Scientist: The target is a DUF868 domain-containing protein from Mesangiospermae.

Target sequence: MQSLSRSIRGQSLHEPPPFAEKITEDPVTTKTAQSTVTCVYLANIATCWRKVTIIWCKNLMNHSLSIRIDSLDGGFHYTCKIDLKPWHFWSKKGYKSFEVEGNQVEVYWDLRSAKFGGGPEPCSDFYVALVCDQEIVLLLGDMKKKAYKRTKSRPALVEALLYYKKENVFAKKSFATRVKFDENRKEHDIVVESSTSGSKDPEMWISIDGIVLIHVKNLQWKFRGNQTLQVNMQPVQVFWDVHDWLFSSPGTGHGLFIFKPGPPESESDHDRDGNGGIDSDHSSPYYSTQTSNSTSSDFCLFLHAYKIE

Starting minibinder: RFYLLEIDYSLDGRPRTVYFFFSEEDYRDSELLRDLVFQFIDRNMDLPQEFFWEVFYEILDFIREFVGQ

Modelled complex:
């Protein structure tokens, strides 16, 4: 039998501690159903850790990519947007530069062969490289050799850390989307369906690649939960809370689905060795899990389901 | 404005202390704050799955009361 006791205390600070993790979003998604994937990285640019936000967008006709780099104090940001119109094949490979607090930052991309599997984020055959002082400080995509050859830049001394990833979907009672659970896995179809009619007990089904893997009965009581799935013989933990999506007032509800590759924490617990230490100060000044985050076991995908009227 | 939470907990009699940092901007974006709390618990607390949602919402409720006045 496991037991847990806890207490929480808080304090207010006038200034952030050194190396504060801070996420600021642009004014955002409106009227049209527009798929987005937002990735926030911590990247070392000009010897300072900076928040870099990558937003992939898809609408009916176009893909786009936004790159945002926050100032060190978080008071403002620098933005670079790349529109990928399907009729402009020359825009799919390009270059931009801009200045971040006195440092030249260059963006190189090649999306001419990129595979978009129905979602806003490419799944293969591309690169996007951010370069500062002849160092690739952030590298997206699998065409890494081509990125190094084109930029004539060295690899990062300290790899960028993917801190946060979310996808927004808009749906009334069901939706379908395509996701990669990590950079090295193939893309998967996810279908979420619900039945919340007043005459029957509400239910929800979650399917991956056409196979129902989660069936939640009595959803009015079990609107939040978790379950570990096997997807291509690899474990994926799924957490959900659908109360605000399905049972809240129309137009105000949002659902949360979280996909975490890897086994449940108890199964992957390293306490078996009796050695709980991580090489915590190996590559990051304040947070030592960067080596752990380079593995797929620390990755989470957040799926926000917004209710459509 | 910035906030620091100290969370003391004991799982099967083993005490641990963890710290969660967030900003006023994080608090005003309730969907982001929710995701940040999930990430914090997942990365820092090593909780068994059966305690996760209980702790998750306990932290969110504390933040709402503490920051909200």
């Amino acid at each position: 039998m496991q037991s847990l006791s806890r207490s929480i205390r808080g304090q207010s600070l006038h200034e952030p501690p050194p190396f504060a993790e801070k996420i600021t979003e642009d004014p955002v998604t409106t009227k049209t159903a527009q798929s987005t994937v937002t990735c926030v990285y911590l990247a070392n640019i000009a010897t300072c850790w900076r928040k870099v936000t990558i937003i992939w967008c898809k609408n009916l006709m176009n893909h786009s990519l936004s790159i945002r780099i926050d100032s060190l104090d978080g008071g403002f940001h620098y933005t670079c947007k790349i529109d990928l119109k399907p009729w402009h094949f020359w825009s799919k490979k390009g270059y931009k530069s801009f200045e971040v607090e006195g440092n030249q930052v260059e963006v190189y991309w090649d999306l001419r062969s990129a595979k978009f599997g129905g979602g806003p984020e490419p799944c293969s055959d591309f690169y996007v490289a951010l370069v500062c002082d002849q160092e690739i400080v952030l590298l997206l995509g699998d065409m890494k050799k081509k990125a190094y050859k084109r930029t004539k830049s060295r690899p990062a001394l300290v790899e960028a850390l993917l801190y946060y990833k979310k996808e927004n979907v808009f749906a009334k009672k069901s939706f379908a989307t395509r996701v990669k659970f990590d950079e090295n896995r193939k893309e998967h179809d996810i279908v979420v369906e619900s039945s919340t009619s007043g005459s029957k007990d509400p239910e929800m089904w979650i399917s991956i690649d056409g196979i129902v893997l989660i069936h939640v009965k009595n959803l009015q009581w079990k609107f939040r939960g978790n379950q570990t799935l096997q997807v291509n013989m690899q474990p994926v933990q799924v957490f959900w809370d659908v109360h605000d999506w399905l049972f809240s007032s129309p137009g105000t509800g949002h659902g949360l689905f979280i996909f975490k590759p890897g086994p449940p924490e108890s199964e992957s617990d390293h306490d078996r060795d009796g050695n709980g230490g991580i090489d915590s100060d190996h590559s990051s000044p304040y947070y030592s899990t960067q080596t752990s985050n380079s593995t797929s076991s620390d990755f989470c995908l957040f799926l926000h389901a917004y209710k459509i009227e | 404005r910035f906030y620091l939470l100290e969370i003391d907990y004991s799982l099967d009699g083993r005490p641990r202390t963890v710290y969660f940092f967030f900003s006023e901007e994080d608090y005003r974006d309730s969907e982001l704050l929710r995701d940040l709390v999930f990430q914090f618990i997942d990365r820092n607390m090593d909780l068994p799955q059966e305690f996760f949602w209980e702790v998750f919402y306990e932290i969110l409720d504390f933040i709402r009361e503490f920051v909200g006045q």

All structures and binding changes here are computed, coming from a structure prediction model and its rating of each variant's interface rather than from measurements.

What does E25P do to the binder?

Colleague: It is predicted to bind worse than the start. Binder E25, in helix 1, only grazes target K22, yet with proline the model cannot place the binder reliably. Proline lacks a backbone NH, so it may disturb the helix.

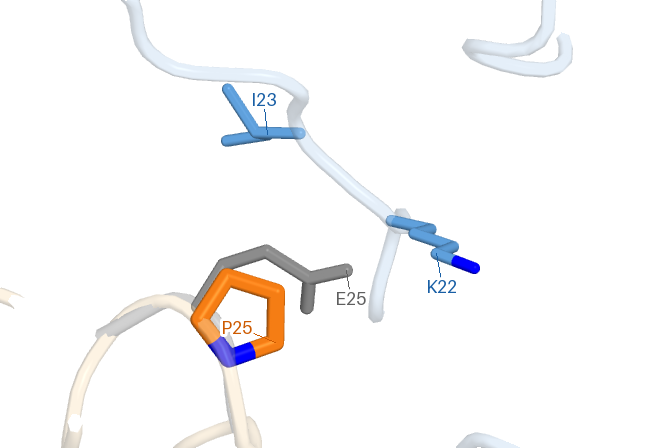
Binder edit E25P near target K22 and I23, with the old side chain gray, the new one orange and target residues blue. Each close-up shows one of several predicted models, with close polar atoms joined by dashes; some don't hold up in repeat predictions, and the text doesn't count them.

Scientist: And F2Y/Q39F?

Colleague: That scores about level, so the start remains the running best. In strand 1, tyrosine keeps F2's contacts with target L13, E15 and P16 but loses K22. In helix 2, F39 trades a hydrogen bond to target Y163's backbone for packing against Y164, while binder L32 loses touch with that ring. Gains and losses may cancel.

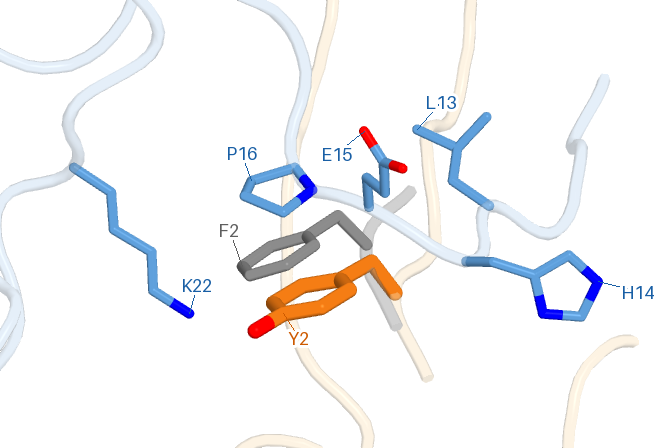
F2Y beside target L13, E15, P16 and K22.

Scientist: What about F2Y/L32G?

Colleague: The modelled interaction gets weaker, and the binder's position becomes uncertain. Glycine removes L32's packing against target Y164 and tends to destabilize helices. Since F2Y appeared in a neutral pair, L32G is the likelier cause.

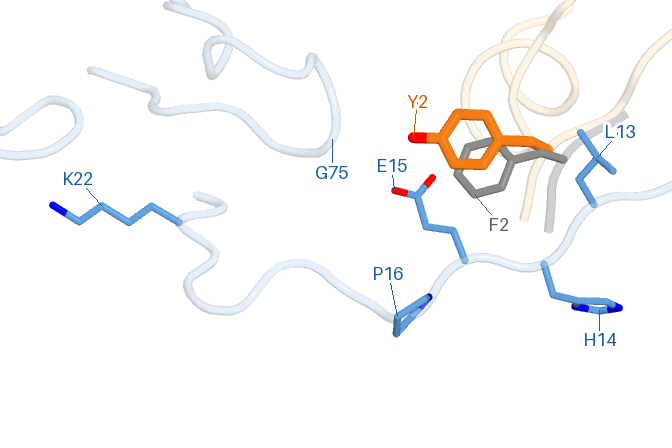
F2Y with target L13, H14, E15 and P16.

Scientist: How does Q39K fare?

Colleague: It scores below the running best, with no dependable binding arrangement. Q39 bonds to target Y163's backbone and rests on F302. This aromatic patch plausibly accommodates a neutral amide or a ring more readily than a charge.

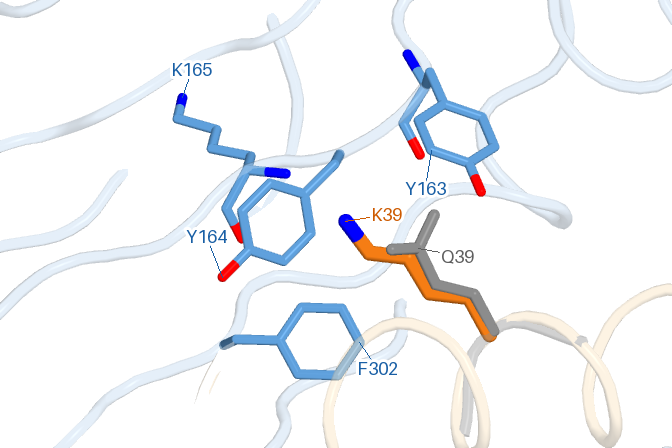
Q39K, laid onto the earlier design's pose, near target Y163, Y164 and F302.

Scientist: And E6W/R34E?

Colleague: That design is inferior by the score, and its docking is unresolved. Tryptophan cannot make strand residue E6's salt bridge to target R9, while glutamate reverses the charge where R34, in helix 2, leans on target L256. Either could be responsible.

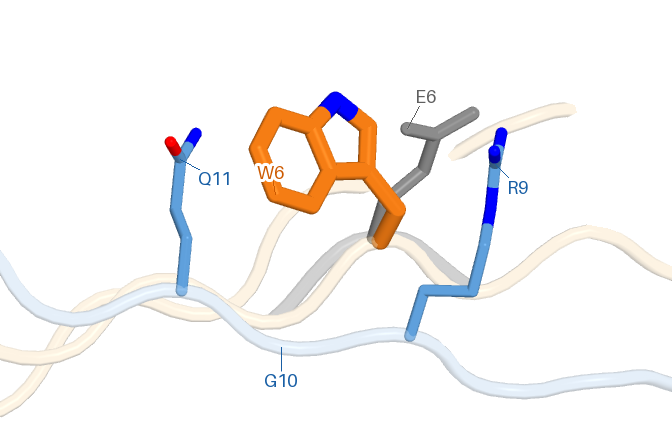
E6W, laid onto the earlier design's pose, beside target R9, G10 and Q11.

Scientist: What happens with F21D/Q39F?

Colleague: It is predicted to bind more tightly and becomes the running best. In strand 2, F21 lay against target L13, P16, P17 and A20. Aspartate keeps only P17 of these but gains a salt bridge and a backbone hydrogen bond with K22, despite the like charge of nearby target E21. F39 now packs against target I23 and Y163. The new charge pair may help, but neither edit appears alone.

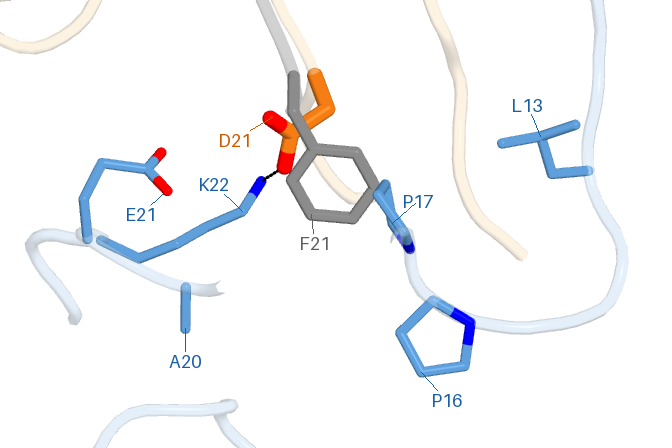
F21D among target L13, P16, P17, A20, E21 and K22.

Scientist: Building on that, Y9E?

Colleague: Predicted binding is worse. Y9, in strand 1, lies against target L4 and R6, whereas glutamate touches only R6. Binder E54 and E58 also lose their packing against R6. The ring may both cover the leucine and position the arginine.

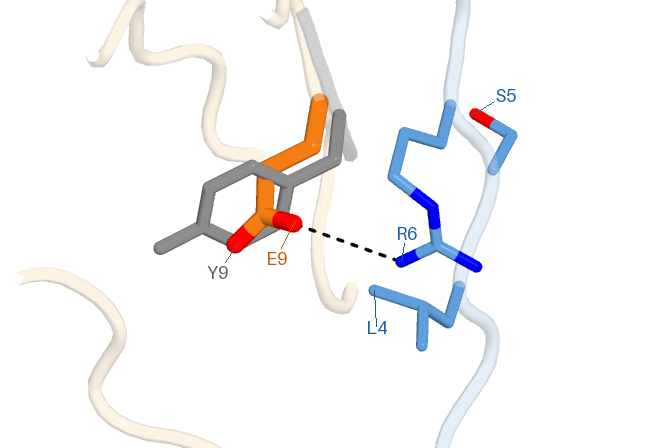
Y9E next to target L4, S5 and R6.

Scientist: And D12N?

Colleague: This scores above the running best and replaces it. The loop residue keeps its packing against target Q2 and its hydrogen bonds to S3's backbone while shedding its charge. Elsewhere, binder E31 leaves target H254 for H304 and a salt bridge with K166. That might contribute, but the local contacts don't explain the gain.

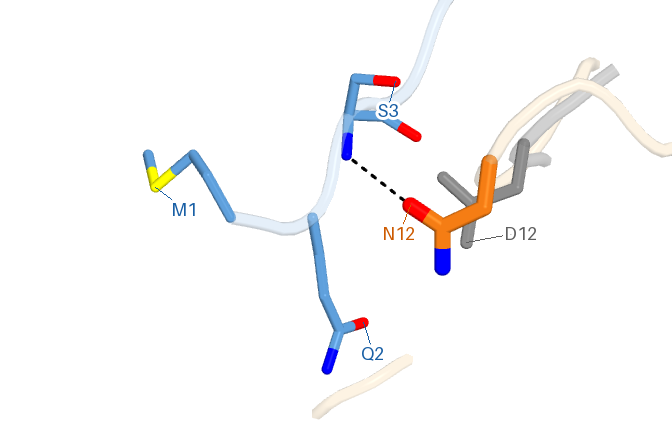
D12N alongside target M1, Q2 and S3.

Scientist: What does S10M/E58Q do?

Colleague: The modelled interaction gets much weaker. In strand 1, methionine preserves S10's backbone pairing with target S5. In helix 3, glutamine reduces E58's salt bridge with target R6 to a hydrogen bond and adds contact with I8. The lost charge pair could matter, as could the bulk at position 10.

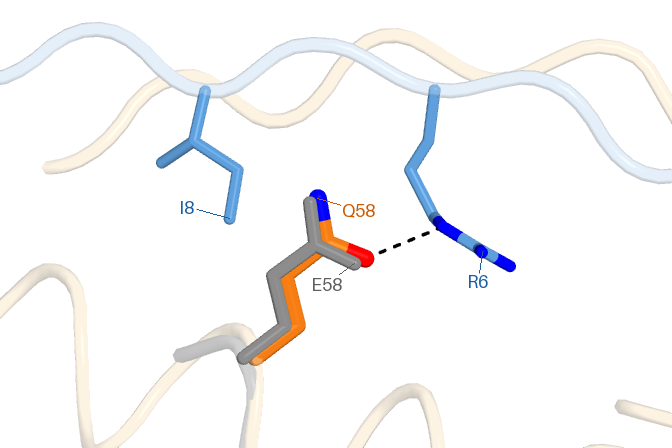
E58Q near target R6 and I8.

Scientist: How about F38R/Q49P?

Colleague: It scores far below the running best, and the model finds no convincing complex. F38, in helix 2, nestles among target F239, I258, C300 and F302, a greasy pocket ill suited to arginine's charge. Q49, in helix 3, touches target N226 and makes a backbone hydrogen bond with it. I suspect F38R, though the pair cannot prove it.

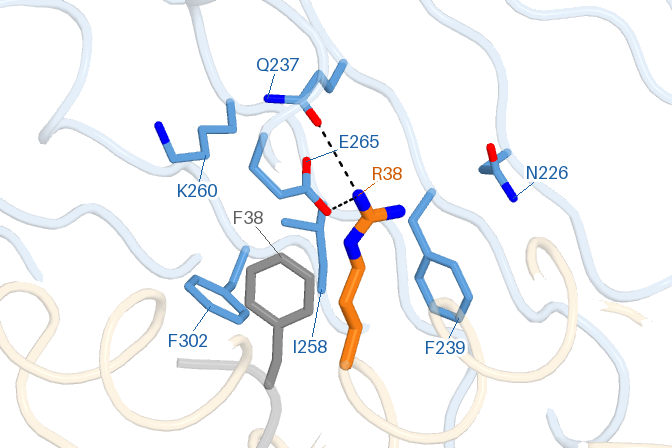
F38R facing target F239, I258, K260 and F302.

Scientist: And L5V/F38L?

Colleague: Predicted binding is far weaker, again without a trustworthy placement. Valine shortens the strand side chain resting on target I8. Leucine keeps position 38 hydrophobic but may underfill the pocket. Both replacements of F38 accompany large losses, hinting that its ring matters, although each comes with another edit.

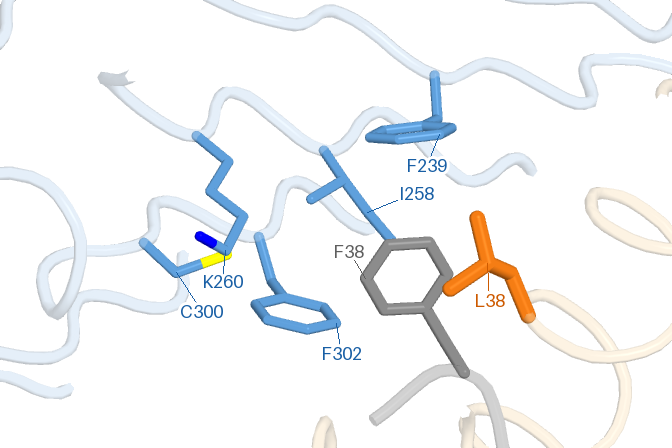
F38L among target F239, I258, C300 and F302.

Scientist: What comes of D8Q/E54H?

Colleague: It is inferior by the score. Glutamine retains D8's strand pairing with target S7, but histidine at 54, in helix 3, gives up the salt bridge to target R6 and finds no lasting partner. Binder E31 and R34 also lose packing against target K166 and L256, respectively. The missing bridge is a plausible cause.

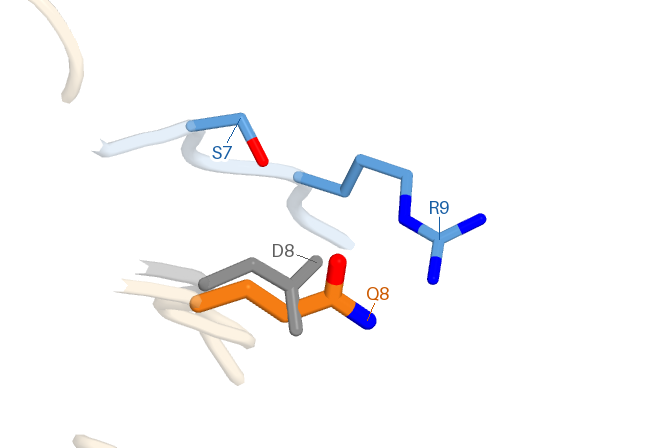
D8Q beside target S7 and R9.

Scientist: And D35W/E54N?

Colleague: That is predicted to bind much worse, with the binder's placement left in doubt. D35, in helix 2, hydrogen-bonds to target Y164 and H304. Bulky tryptophan cannot accept those bonds and may crowd the site. Neutral asparagine at 54 also forfeits the R6 salt bridge, so both edits could hurt.

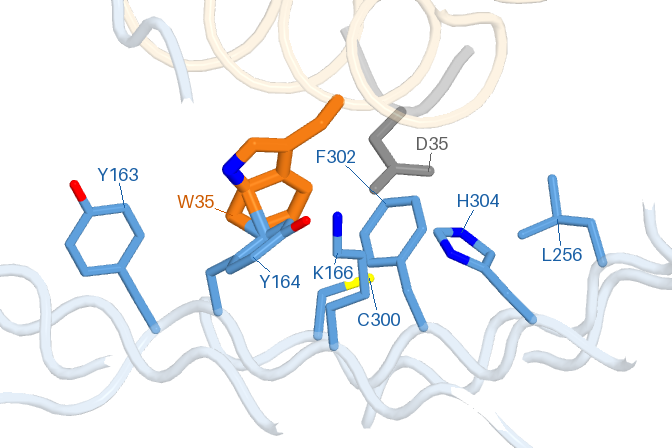
D35W near target Y164, K166, F302 and H304.

Scientist: What about S10E?

Colleague: It scores far below the running best, although backbone pairing with target S5 survives. Binder E31 shifts from target K166 and H304 to K31 and H254, but nothing local explains the drop. Together with the S10M design, this suggests that long side chains suit position 10 poorly.

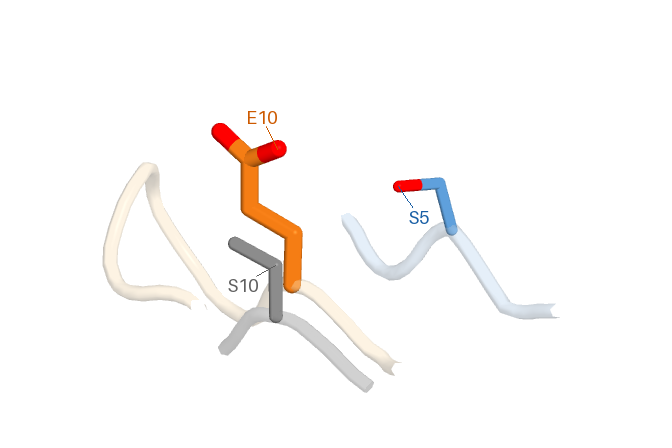
S10E opposite target S5.

Scientist: And R34M/Q49P?

Colleague: It is predicted to bind far more tightly, so both edits are kept. Methionine loses R34's contact with target H254 but stays against L256, which may prefer an uncharged, hydrophobic neighbor. P49 retains the backbone hydrogen bond with target N226 and may stiffen the beginning of helix 3, where proline is often tolerated. Neither edit can claim the gain alone, but the result strengthens the suspicion that F38R caused the earlier loss.

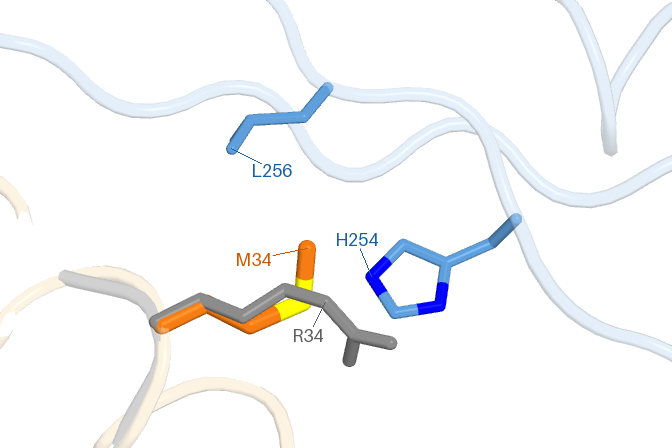
R34M beside target H254 and L256.

Scientist: Which design is best overall?

Colleague: That last one, D12N/F21D/R34M/Q39F/Q49P. It is predicted to bind far better than the start, with a confidently modelled interface.

Final sequence: RFYLLEIDYSLNGRPRTVYFDFSEEDYRDSELLMDLVFFFIDRNMDLPPEFFWEVFYEILDFIREFVGQ

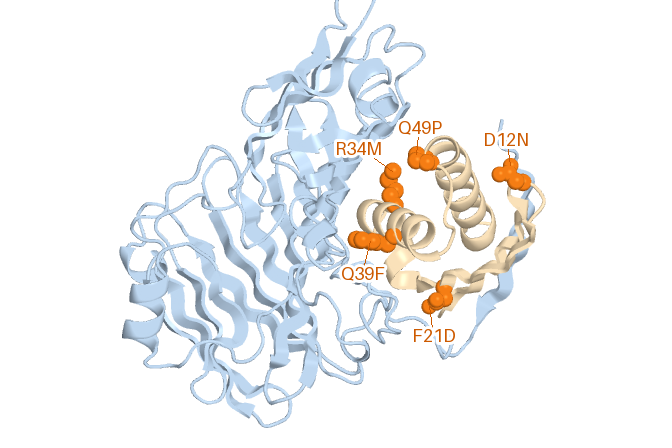
The final complex, with the target pale blue, the binder pale orange and side chains that differ from the start as orange spheres.

Scientist: So what does this target want from a binder?

Colleague: The predictions favor an edge strand, binder residues 2 to 12, pairing with the target's backbone from S3 to L13. Along it they favor aromatic Y9, small S10 and neutral N12, with E6 facing target R9.

In helix 2, they favor aromatic F38 in the target's F239/I258/C300/F302 pocket, F39 against I23 and Y164, hydrophobic M34 on L256, and small, acidic D35 bonding to Y164 and H304. In helix 3, acidic E54 and E58 pair with target R6. Binder W53 and Y57 cover the surface around target R224 and D241, though no edit tests them. D21 and P49 fit too, but, like M34 and F39, their support comes only from paired edits.

The predictions argue against proline at binder position 25, lysine at 39, glutamate at 9 and long side chains at 10. Less certainly, they also disfavor glycine at 32, replacing F38 or D35, and neutralizing the acids around target R6.